# Nanobody substitutions against a Paenibacillus YD repeat-containing protein

The target is a YD repeat-containing protein from Paenibacillus, possibly a single domain of it. The site spans its N-terminal segment, a helical stretch and several β-strands.

Target sequence: MKEINDQDLERYLNAATKQARAKAKAAGTSVVYEENGKMVREFADGRKTQVIYDEHGHRTEVEYAGN

Starting nanobody: QVQLVESGGGSVQAGGSLRLSCAASGNTSSIANYGWFRQAPGKEREGVAALMPGVELTYYADSVKGRFTVSLDNAKNTVYLQMNSLKPEDTALYYCAAETVELYGRPLGPASYEYWGQGTQVTVSA

Folding the sequences together gives this model.
């Protein structure tokens, strides 16, 4: 295991997000990533939902416009 | 479904060390990332350390860098937090967290994790 610093973490997250989004689009699947401080699920057609966990750990998803 | 159980908390004087354990059970092969968090009374829960086995990376909060080390024993499905040079400010309830999908959010962000343990208390006296 290698410790990553703040600057390299930011570069890693940006690159990994870009790669994962492209991979999911090509495969017709969805991907989860952080956008504007929120956890977002993006579908292959570009539709997005916000992933939210309640106080009991239950996951729900609500429409997310992004703009 | 994943269950997480923390252990190893206790009381120690400043400058001391503790090792926390987080035993994972259930669908452990699906776990993609682990995190350690802590919460002091009256404060928000904050991320302490993250371990991302799929990319072989660890990440730490600035307040614990050089003092805390996160590690994973895959054979036991157990994550450890080695805490050295403890300070009174490290006093908190420590939580283990896990996520089963690949995360592209902040590794120390609590919203990045679906599964949580009940916590283990660490108390550091001056």
């Amino acid at each position: 295991m290698k410790e990553i610093n703040d600057q390299d973490l930011e570069r890693y997250l940006n690159a990994a997000t870009k790669q994962a989004r492209a991979k999911a689009k090509a495969a017709g699947t969805s991907v989860v990533y952080e956008e504007n401080g929120k956890m977002v699920r993006e579908f292959a057609d570009g539709r997005k939902t916000q992933v939210i966990y309640d106080e009991h750990g239950h996951r729900t998803e609500v429409e997310y416009a992004g703009n | 479904q994943v269950q997480l159980v923390e252990s190893g908390g206790g009381s120690v004087q400043a400058g001391g060390s503790l090792r926390l354990s987080c035993a994972a059970s259930g669908n452990t092969s699906s776990i993609a990332n682990y995190g350690w968090f802590r919460q002091a009374p009256g404060k928000e829960r904050e991320g302490v350390a993250a371990l991302m086995p799929g990319v072989e990376l660890t990440y730490y909060a600035d307040s614990v860098k050089g003092r805390f080390t996160v590690s994973l024993d895959n054979a036991k499905n157990t994550v450890y937090l080695q805490m050295n040079s403890l300070k009174p400010e490290d006093t908190a309830l420590y939580y283990c967290a896990a996520e089963t999908v690949e995360l592209y959010g902040r590794p120390l962000g609590p919203a990045s994790y679906e599964y949580w343990g009940q916590g283990t208390q660490v108390t550091v006296s001056a």

All structures and outcomes here come from computational prediction, and none is measured. Numbering is sequential along each chain and follows no antibody scheme. Each design modifies the current lead, initially the starting nanobody.

## L51→I, V55→D, L57→Q, E102→M

All told, the L51→I/V55→D/L57→Q/E102→M variant is predicted to bind more weakly than the starting nanobody. It makes CDR2 more polar and removes a CDR3 charge. Neither molecule is placed reliably on the target, so contacts cannot explain the difference.

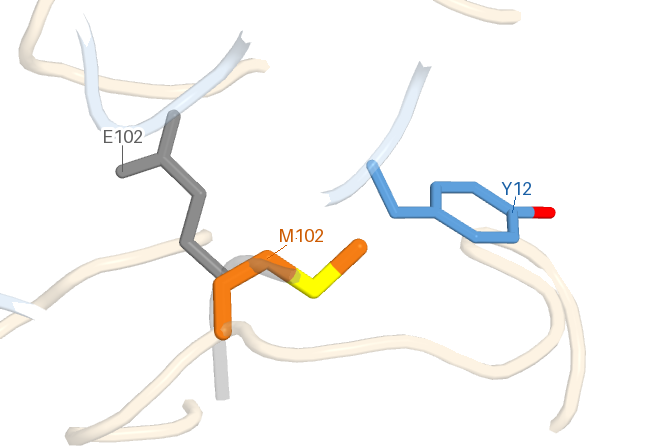
E102→M near target Y12, with the old side chain gray, the new one orange and target residues blue. These views use one predicted model apiece and draw its polar contacts as dashes; a bond that most other predictions lack is treated as absent in the text.

## P53→V, T58→N, G105→N, P107→R

The prediction for P53→V/T58→N/G105→N/P107→R is reduced affinity. Replacing prolines and a glycine may alter the shapes of CDR2 and CDR3, but the binding geometry remains unresolved.

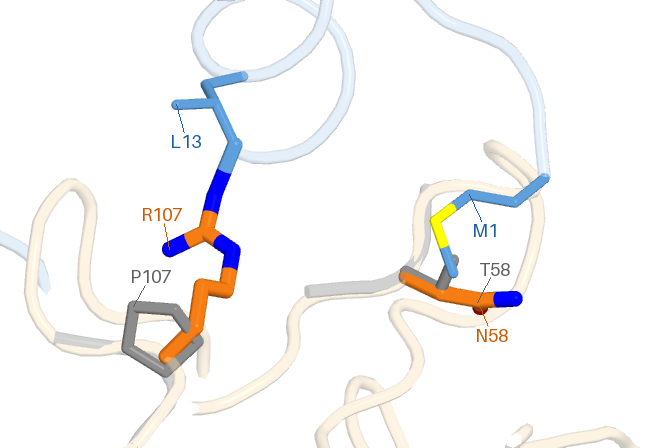
T58→N and P107→R with target M1 and L13, the old binder overlaid on the new pose.

## A111→S, E114→D

Variant A111→S/E114→D is modelled as a poorer binder. CDR3 gains a hydroxyl and keeps a shortened acid at 114, without settling into a dependable position on the target.

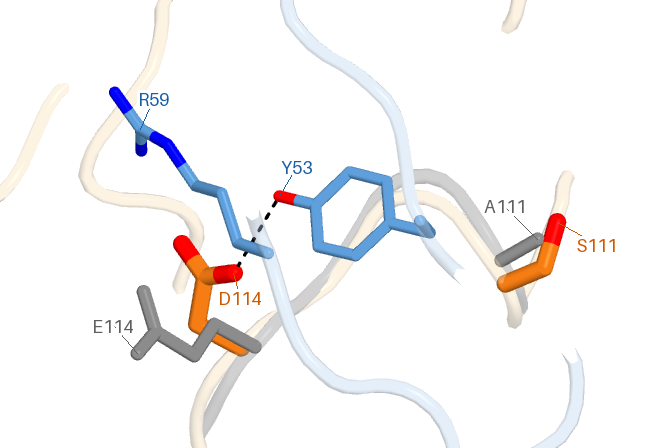
E114→D and A111→S with target Y53 and R59, the old binder overlaid on the new pose.

## E56→D, Y59→S

Once E56→D and Y59→S are made, the predicted interaction weakens. Both shrink CDR2 side chains, and the second removes an aromatic ring, though no trustworthy contacts show whether that matters.

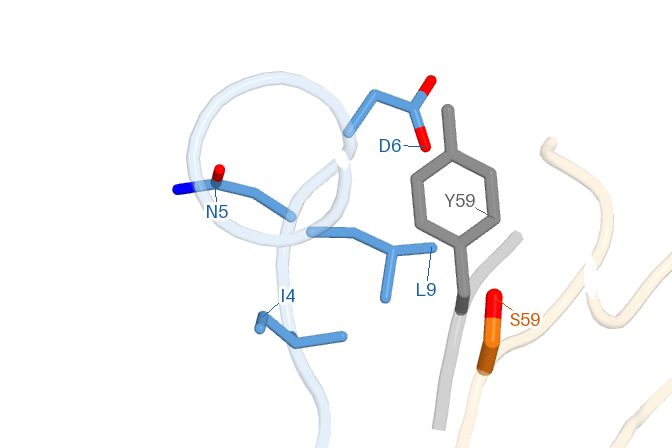
Y59→S with target I4, N5, D6 and L9.

## L51→W, Y104→H, R106→G, Y113→L

The computed affinity of L51→W/Y104→H/R106→G/Y113→L comes out behind the current lead. CDR2 gains bulk while CDR3 loses tyrosines and a positive charge. The placement is too uncertain to suggest a cause.

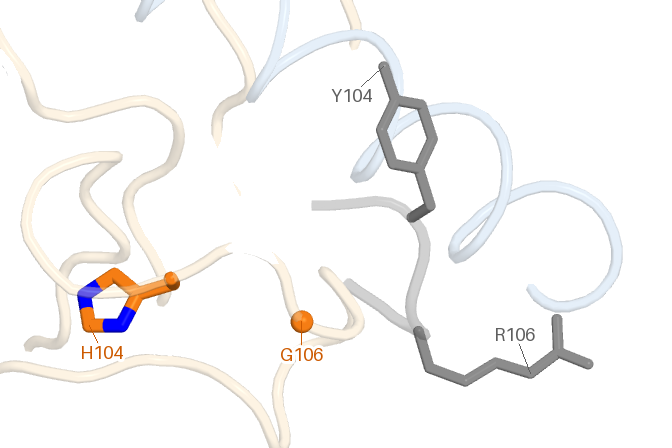
Y104→H and R106→G, the old binder overlaid on the new pose, with no target residue near enough to draw.

## P107→H, E114→W

P107→H with E114→W is expected to weaken binding. Aromatic rings replace a rigid proline and an acid in CDR3, yet no well-defined interface emerges.

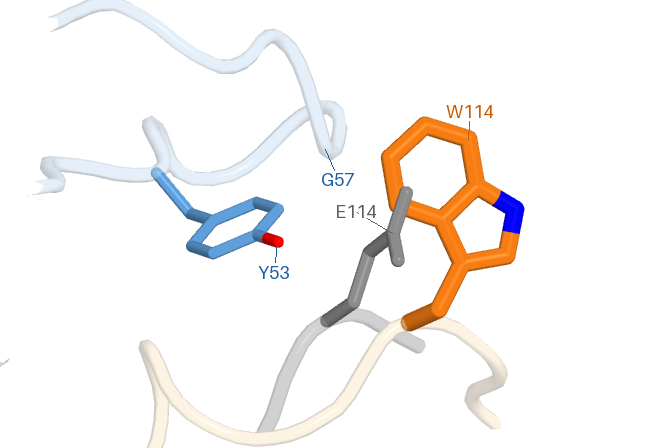
E114→W with target Y53 and G57.

## E56→Y, Y59→M, Y104→H, E114→L

Overall, E56→Y/Y59→M/Y104→H/E114→L is predicted to bind less strongly. Each loop trades an acid for a more hydrophobic residue and gives up an existing tyrosine, with no reliable contacts to interpret.

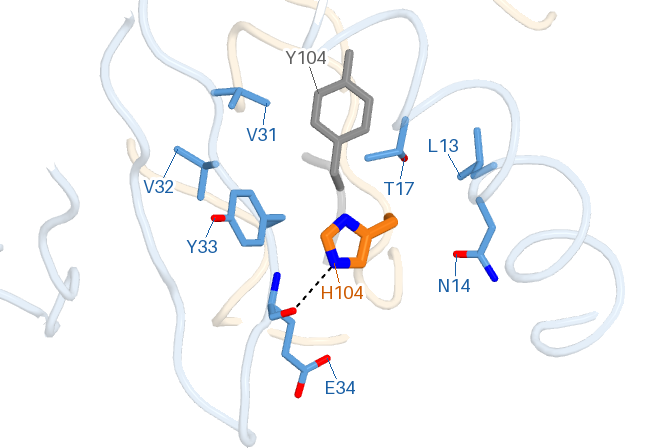
Y104→H with target L13, T17, V31 and Y33.

## E99→D, Y113→S

E99→D/Y113→S is computed to be affinity-reducing. Both CDR3 side chains become smaller and the complex stays ill-defined. The starting nanobody remains the current lead.

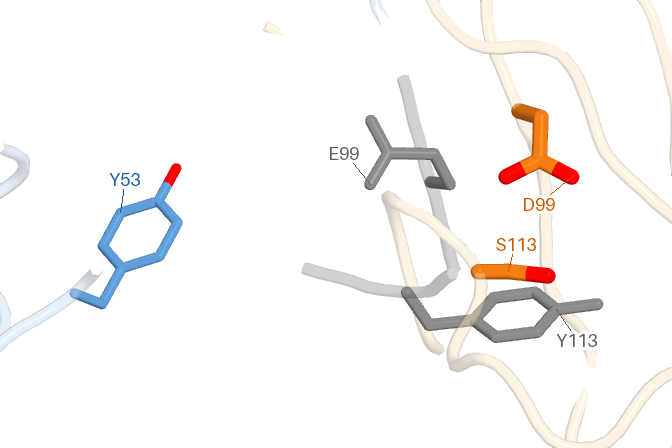
Y113→S and E99→D with target Y53.

## T58→K, E114→Q

Variant T58→K/E114→Q is modelled as a greatly improved binder and becomes the current lead, now with a well-defined interface. In CDR2, K58 lies against target M1 and E3, and its backbone hydrogen-bonds to those of target K2 and I4. In CDR3, Q114 rests on target Y53 and G57 and hydrogen-bonds to the latter's backbone.

Unlike glutamate, glutamine can donate a hydrogen bond to a backbone carbonyl. That may explain the gain, although neither substitution is tested alone.

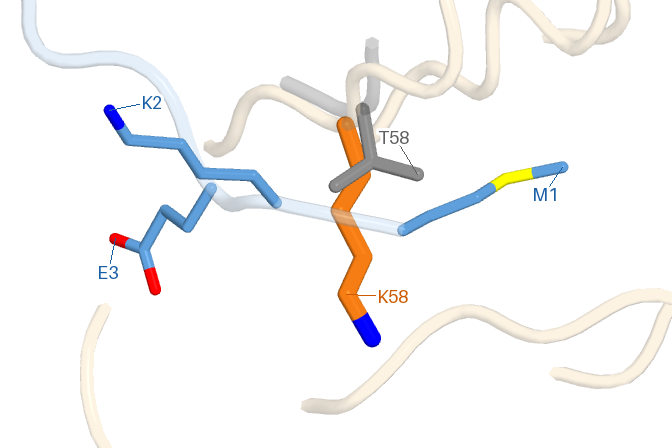
T58→K with target M1, K2 and E3.

## E56→S, Y59→Q, Y104→F, G105→R

With E56→S/Y59→Q/Y104→F/G105→R in place, the predicted interaction is severely undermined and loses its defined geometry. In the current lead, binder Y104 nestles among target A16, T17, A20, V31 and Y33, pairing its backbone with target V32 and E34. Binder Y59 covers target I4, D6 and L9 and hydrogen-bonds to that aspartate. Altering either tyrosine could be costly, as could crowding an arginine into 105, beside target L13, E34 and M39.

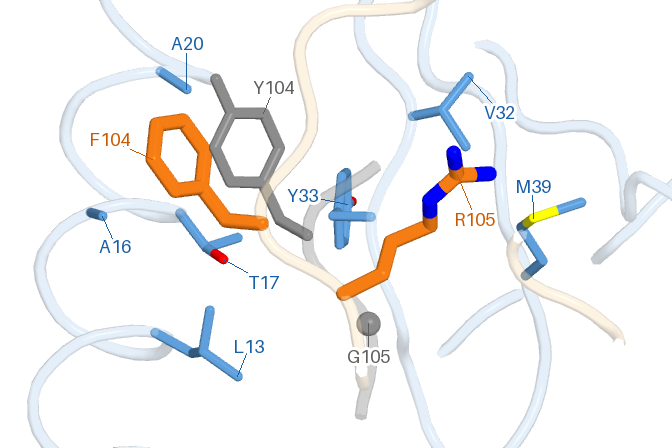
Y104→F and G105→R with target L13, A16, A20, Y33 and M39.

## L51→F, Y59→N, Y104→F, Y113→R

The predicted affinity of L51→F/Y59→N/Y104→F/Y113→R falls far behind the current lead, where binder L51 meets target M1 and binder Y113 only grazes target Y53. The variant cannot be placed reliably. Binder Y59 and Y104 again change together, casting suspicion on both without separating them.

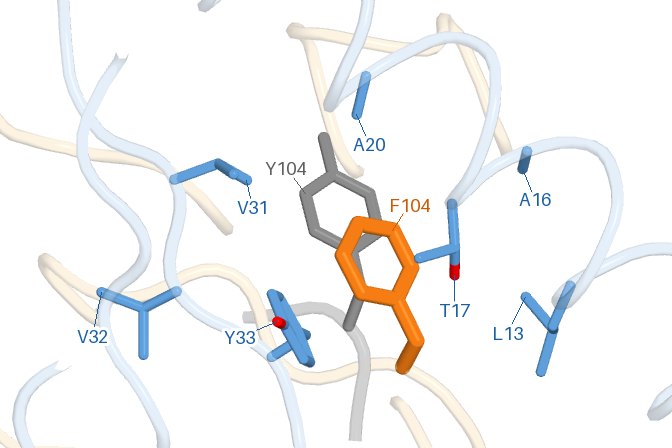
Y104→F with target A16, T17, A20, V31 and Y33.

## E56→G, L57→Y, G109→H, S112→L

E56→G/L57→Y/G109→H/S112→L is expected to improve binding and becomes the current lead. In CDR2, the larger Y57 keeps leucine's contact with target I4 and also reaches target Y12, while G56 preserves the backbone bond to target K2.

In CDR3, H109 hydrogen-bonds to the backbone of target G37, where glycine made no consistent contact, and L112 presses against target M39, which serine only brushed. These additions plausibly outweigh the lost packing between binder P53 and target M1.

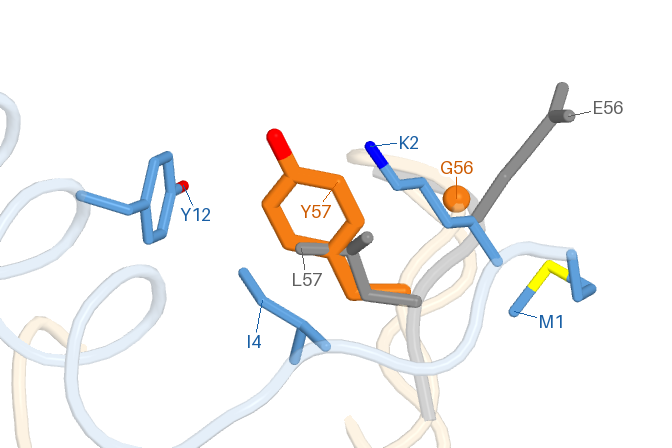
L57→Y and E56→G with target M1, K2, I4 and Y12.

## V55→P, K58→T, L103→V, A111→I

All told, V55→P/K58→T/L103→V/A111→I is predicted to bind more strongly and is carried forward. Binder P55 retains the contact with target Y12 and may stiffen CDR2, while binder V103 still meets target V32 and M39. Binder I111 now leans on target K38, and binder H109 switches its hydrogen bond to target E34.

The restored T58 keeps the backbone pairing and hydrogen-bonds to the backbone of target E3. Lysine is therefore dispensable here, hinting that E114→Q drove the earlier gain.

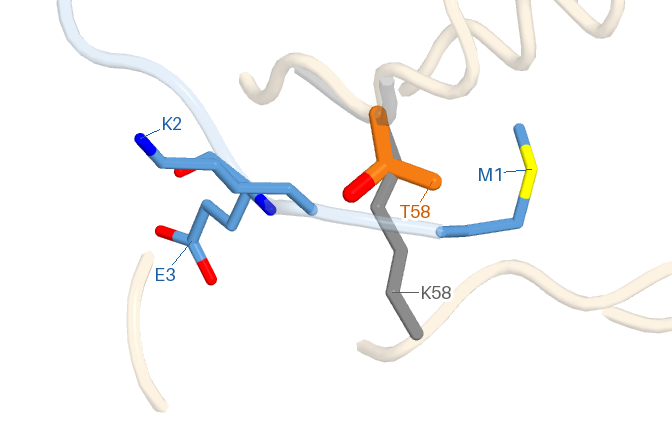
K58→T with target M1, K2 and E3.

## G56→S, T58→G, R106→F, Y113→F

The prediction for G56→S/T58→G/R106→F/Y113→F is sharply reduced affinity, with no dependable placement. In the current lead, binder R106 forms a salt bridge with target E34, which phenylalanine cannot do. Glycine at 58 may also loosen the CDR2 segment paired with the target's N-terminus.

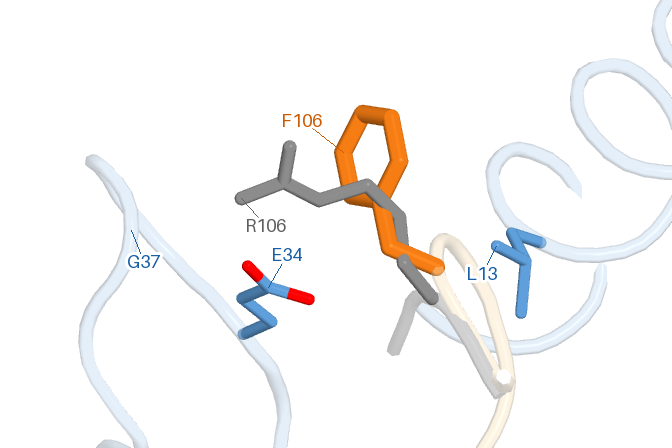
R106→F with target L13, E34 and G37, the variant overlaid on the earlier pose.

## P55→V, G56→L, Y57→L, Y113→I

Variant P55→V/G56→L/Y57→L/Y113→I is modelled as a much poorer binder. Binder L57 touches target K2 and I4 but misses target Y12. Farther away, binder V103 loses target M39 and binder Y104 loses target A16, suggesting a shifted CDR3. New contacts, including binder L56 against target M1 and a salt bridge from binder E102 to target R59, apparently do not compensate.

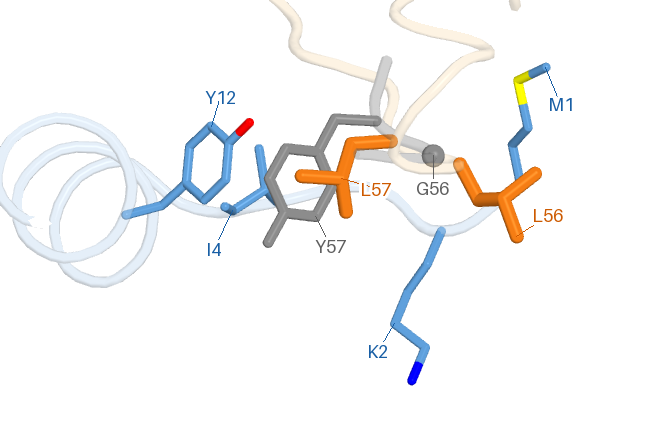
Y57→L and G56→L with target M1, K2, I4 and Y12.

## P53→L, Y59→D, E99→V, E102→G

Once P53→L/Y59→D/E99→V/E102→G is made, the predicted interaction strengthens, and this design becomes the current lead. Binder G102 pairs its backbone with target V32, which glutamate only skimmed, perhaps because glycine bends more freely. Binder M52 gains packing against target L9 and Y12, and binder R106 against target L13.

The other substitutions do not explain the gain. Binder L53 stays peripheral, and V99 gives up a hydrogen bond to target Y53. Binder D59 keeps only target I4 from tyrosine's packing and brings a like charge near target D6.

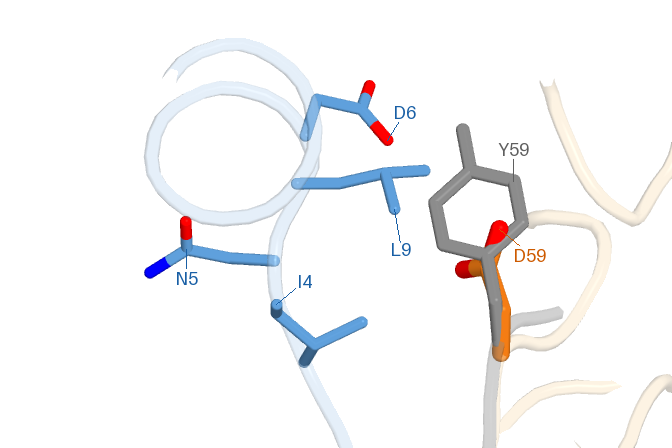
Y59→D with target I4, N5, D6 and L9.

## Y57→M, Y104→W, H109→M, Q114→F

The computed affinity of Y57→M/Y104→W/H109→M/Q114→F comes out far behind, and the interface becomes uncertain. Tryptophan may be too large for the space between the target's helix and strand. The new side chains at 109 and 114 cannot reproduce the hydrogen bonds to target E34 and G57, and binder M57 lacks the ring that met target Y12.

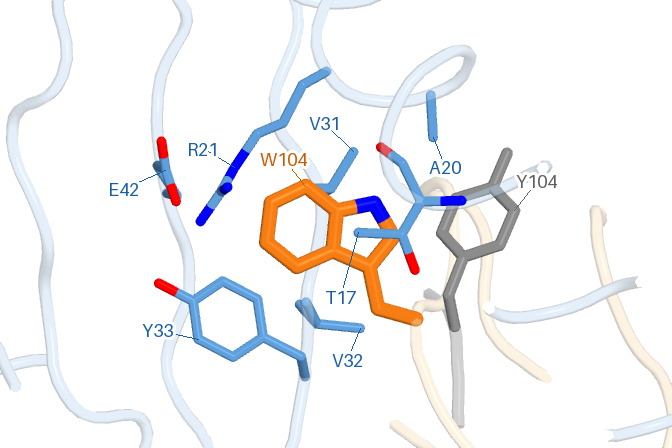
Y104→W with target T17, A20, R21, V31 and Y33.

## L53→V, P55→F, G102→H, Y104→R

L53→V/P55→F/G102→H/Y104→R is expected to weaken binding greatly, leaving no reliable complex. Arginine would bring charge into the largely nonpolar patch of target A16, A20, V31 and Y33. Extra bulk at binder 55 and 102 could also disturb contacts with target Y12 and V32.

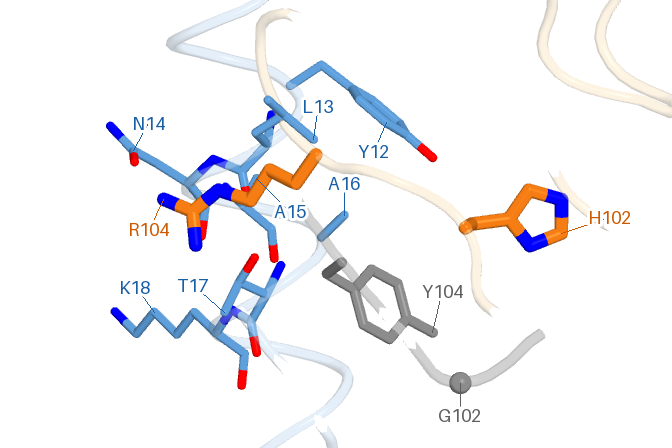
Y104→R and G102→H with target Y12, L13, A16 and T17, the variant overlaid on the earlier pose.

## G56→S, Y57→N, G102→D, H109→F

Taken together, G56→S/Y57→N/G102→D/H109→F gives far weaker predicted binding and an unresolved placement. Asparagine is probably too small and polar to span target I4 and Y12, and phenylalanine cannot replace histidine's hydrogen bond to target E34. Replacing the glycines may also hinder backbone pairing.

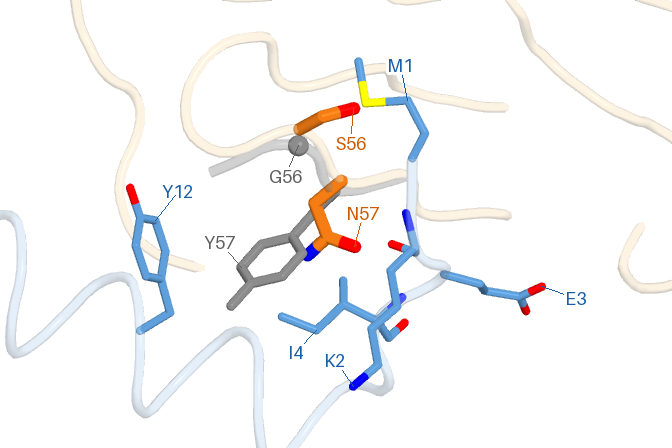
Y57→N and G56→S with target K2, I4 and Y12, the variant overlaid on the earlier pose.

## The combined substitutions

The best design overall carries P53→L, V55→P, E56→G, L57→Y, Y59→D, E99→V, E102→G, L103→V, G109→H, A111→I, S112→L and E114→Q. It is predicted to bind far better than the starting nanobody, through a confidently modelled interface.

Its sequence: QVQLVESGGGSVQAGGSLRLSCAASGNTSSIANYGWFRQAPGKEREGVAALMLGPGYTDYADSVKGRFTVSLDNAKNTVYLQMNSLKPEDTALYYCAAVTVGVYGRPLHPILYQYWGQGTQVTVSA

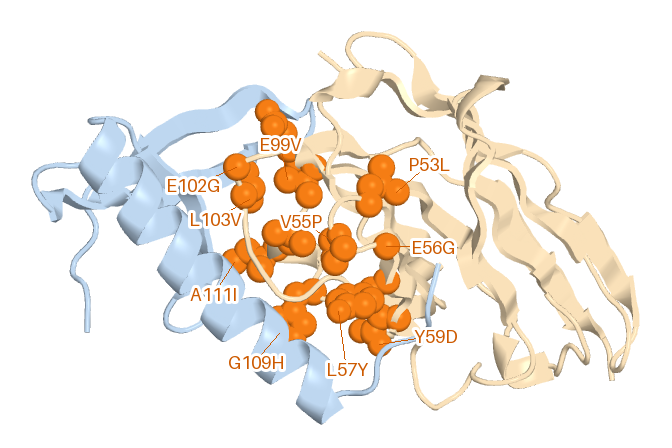
The whole final complex, target pale blue and binder pale orange, with side chains that differ from the start as orange spheres.

## What this target wants from a binder

The predictions favor backbone pairing by both loops: binder 56 and 58 along target K2 to I4, and binder 102 and 104 along target V32 to E34. They prefer glycine at 56 and 102 and accept threonine or lysine at 58.

For packing, they favor binder Y104 between the target's helix and strand, binder M52, P55 and Y57 around target Y12, and an aliphatic residue at 111 against target K38 and M39. The preferred polar groups are hydrogen-bond donors: binder R106 and H109 near target E34, and binder Q114 at target G57.

They disfavor designs that replace Y104, enlarge G56 or G102, remove the ring at 57, or put an acid or a hydrophobic residue at 114. These substitutions always come with others, so each single-position preference remains an inference.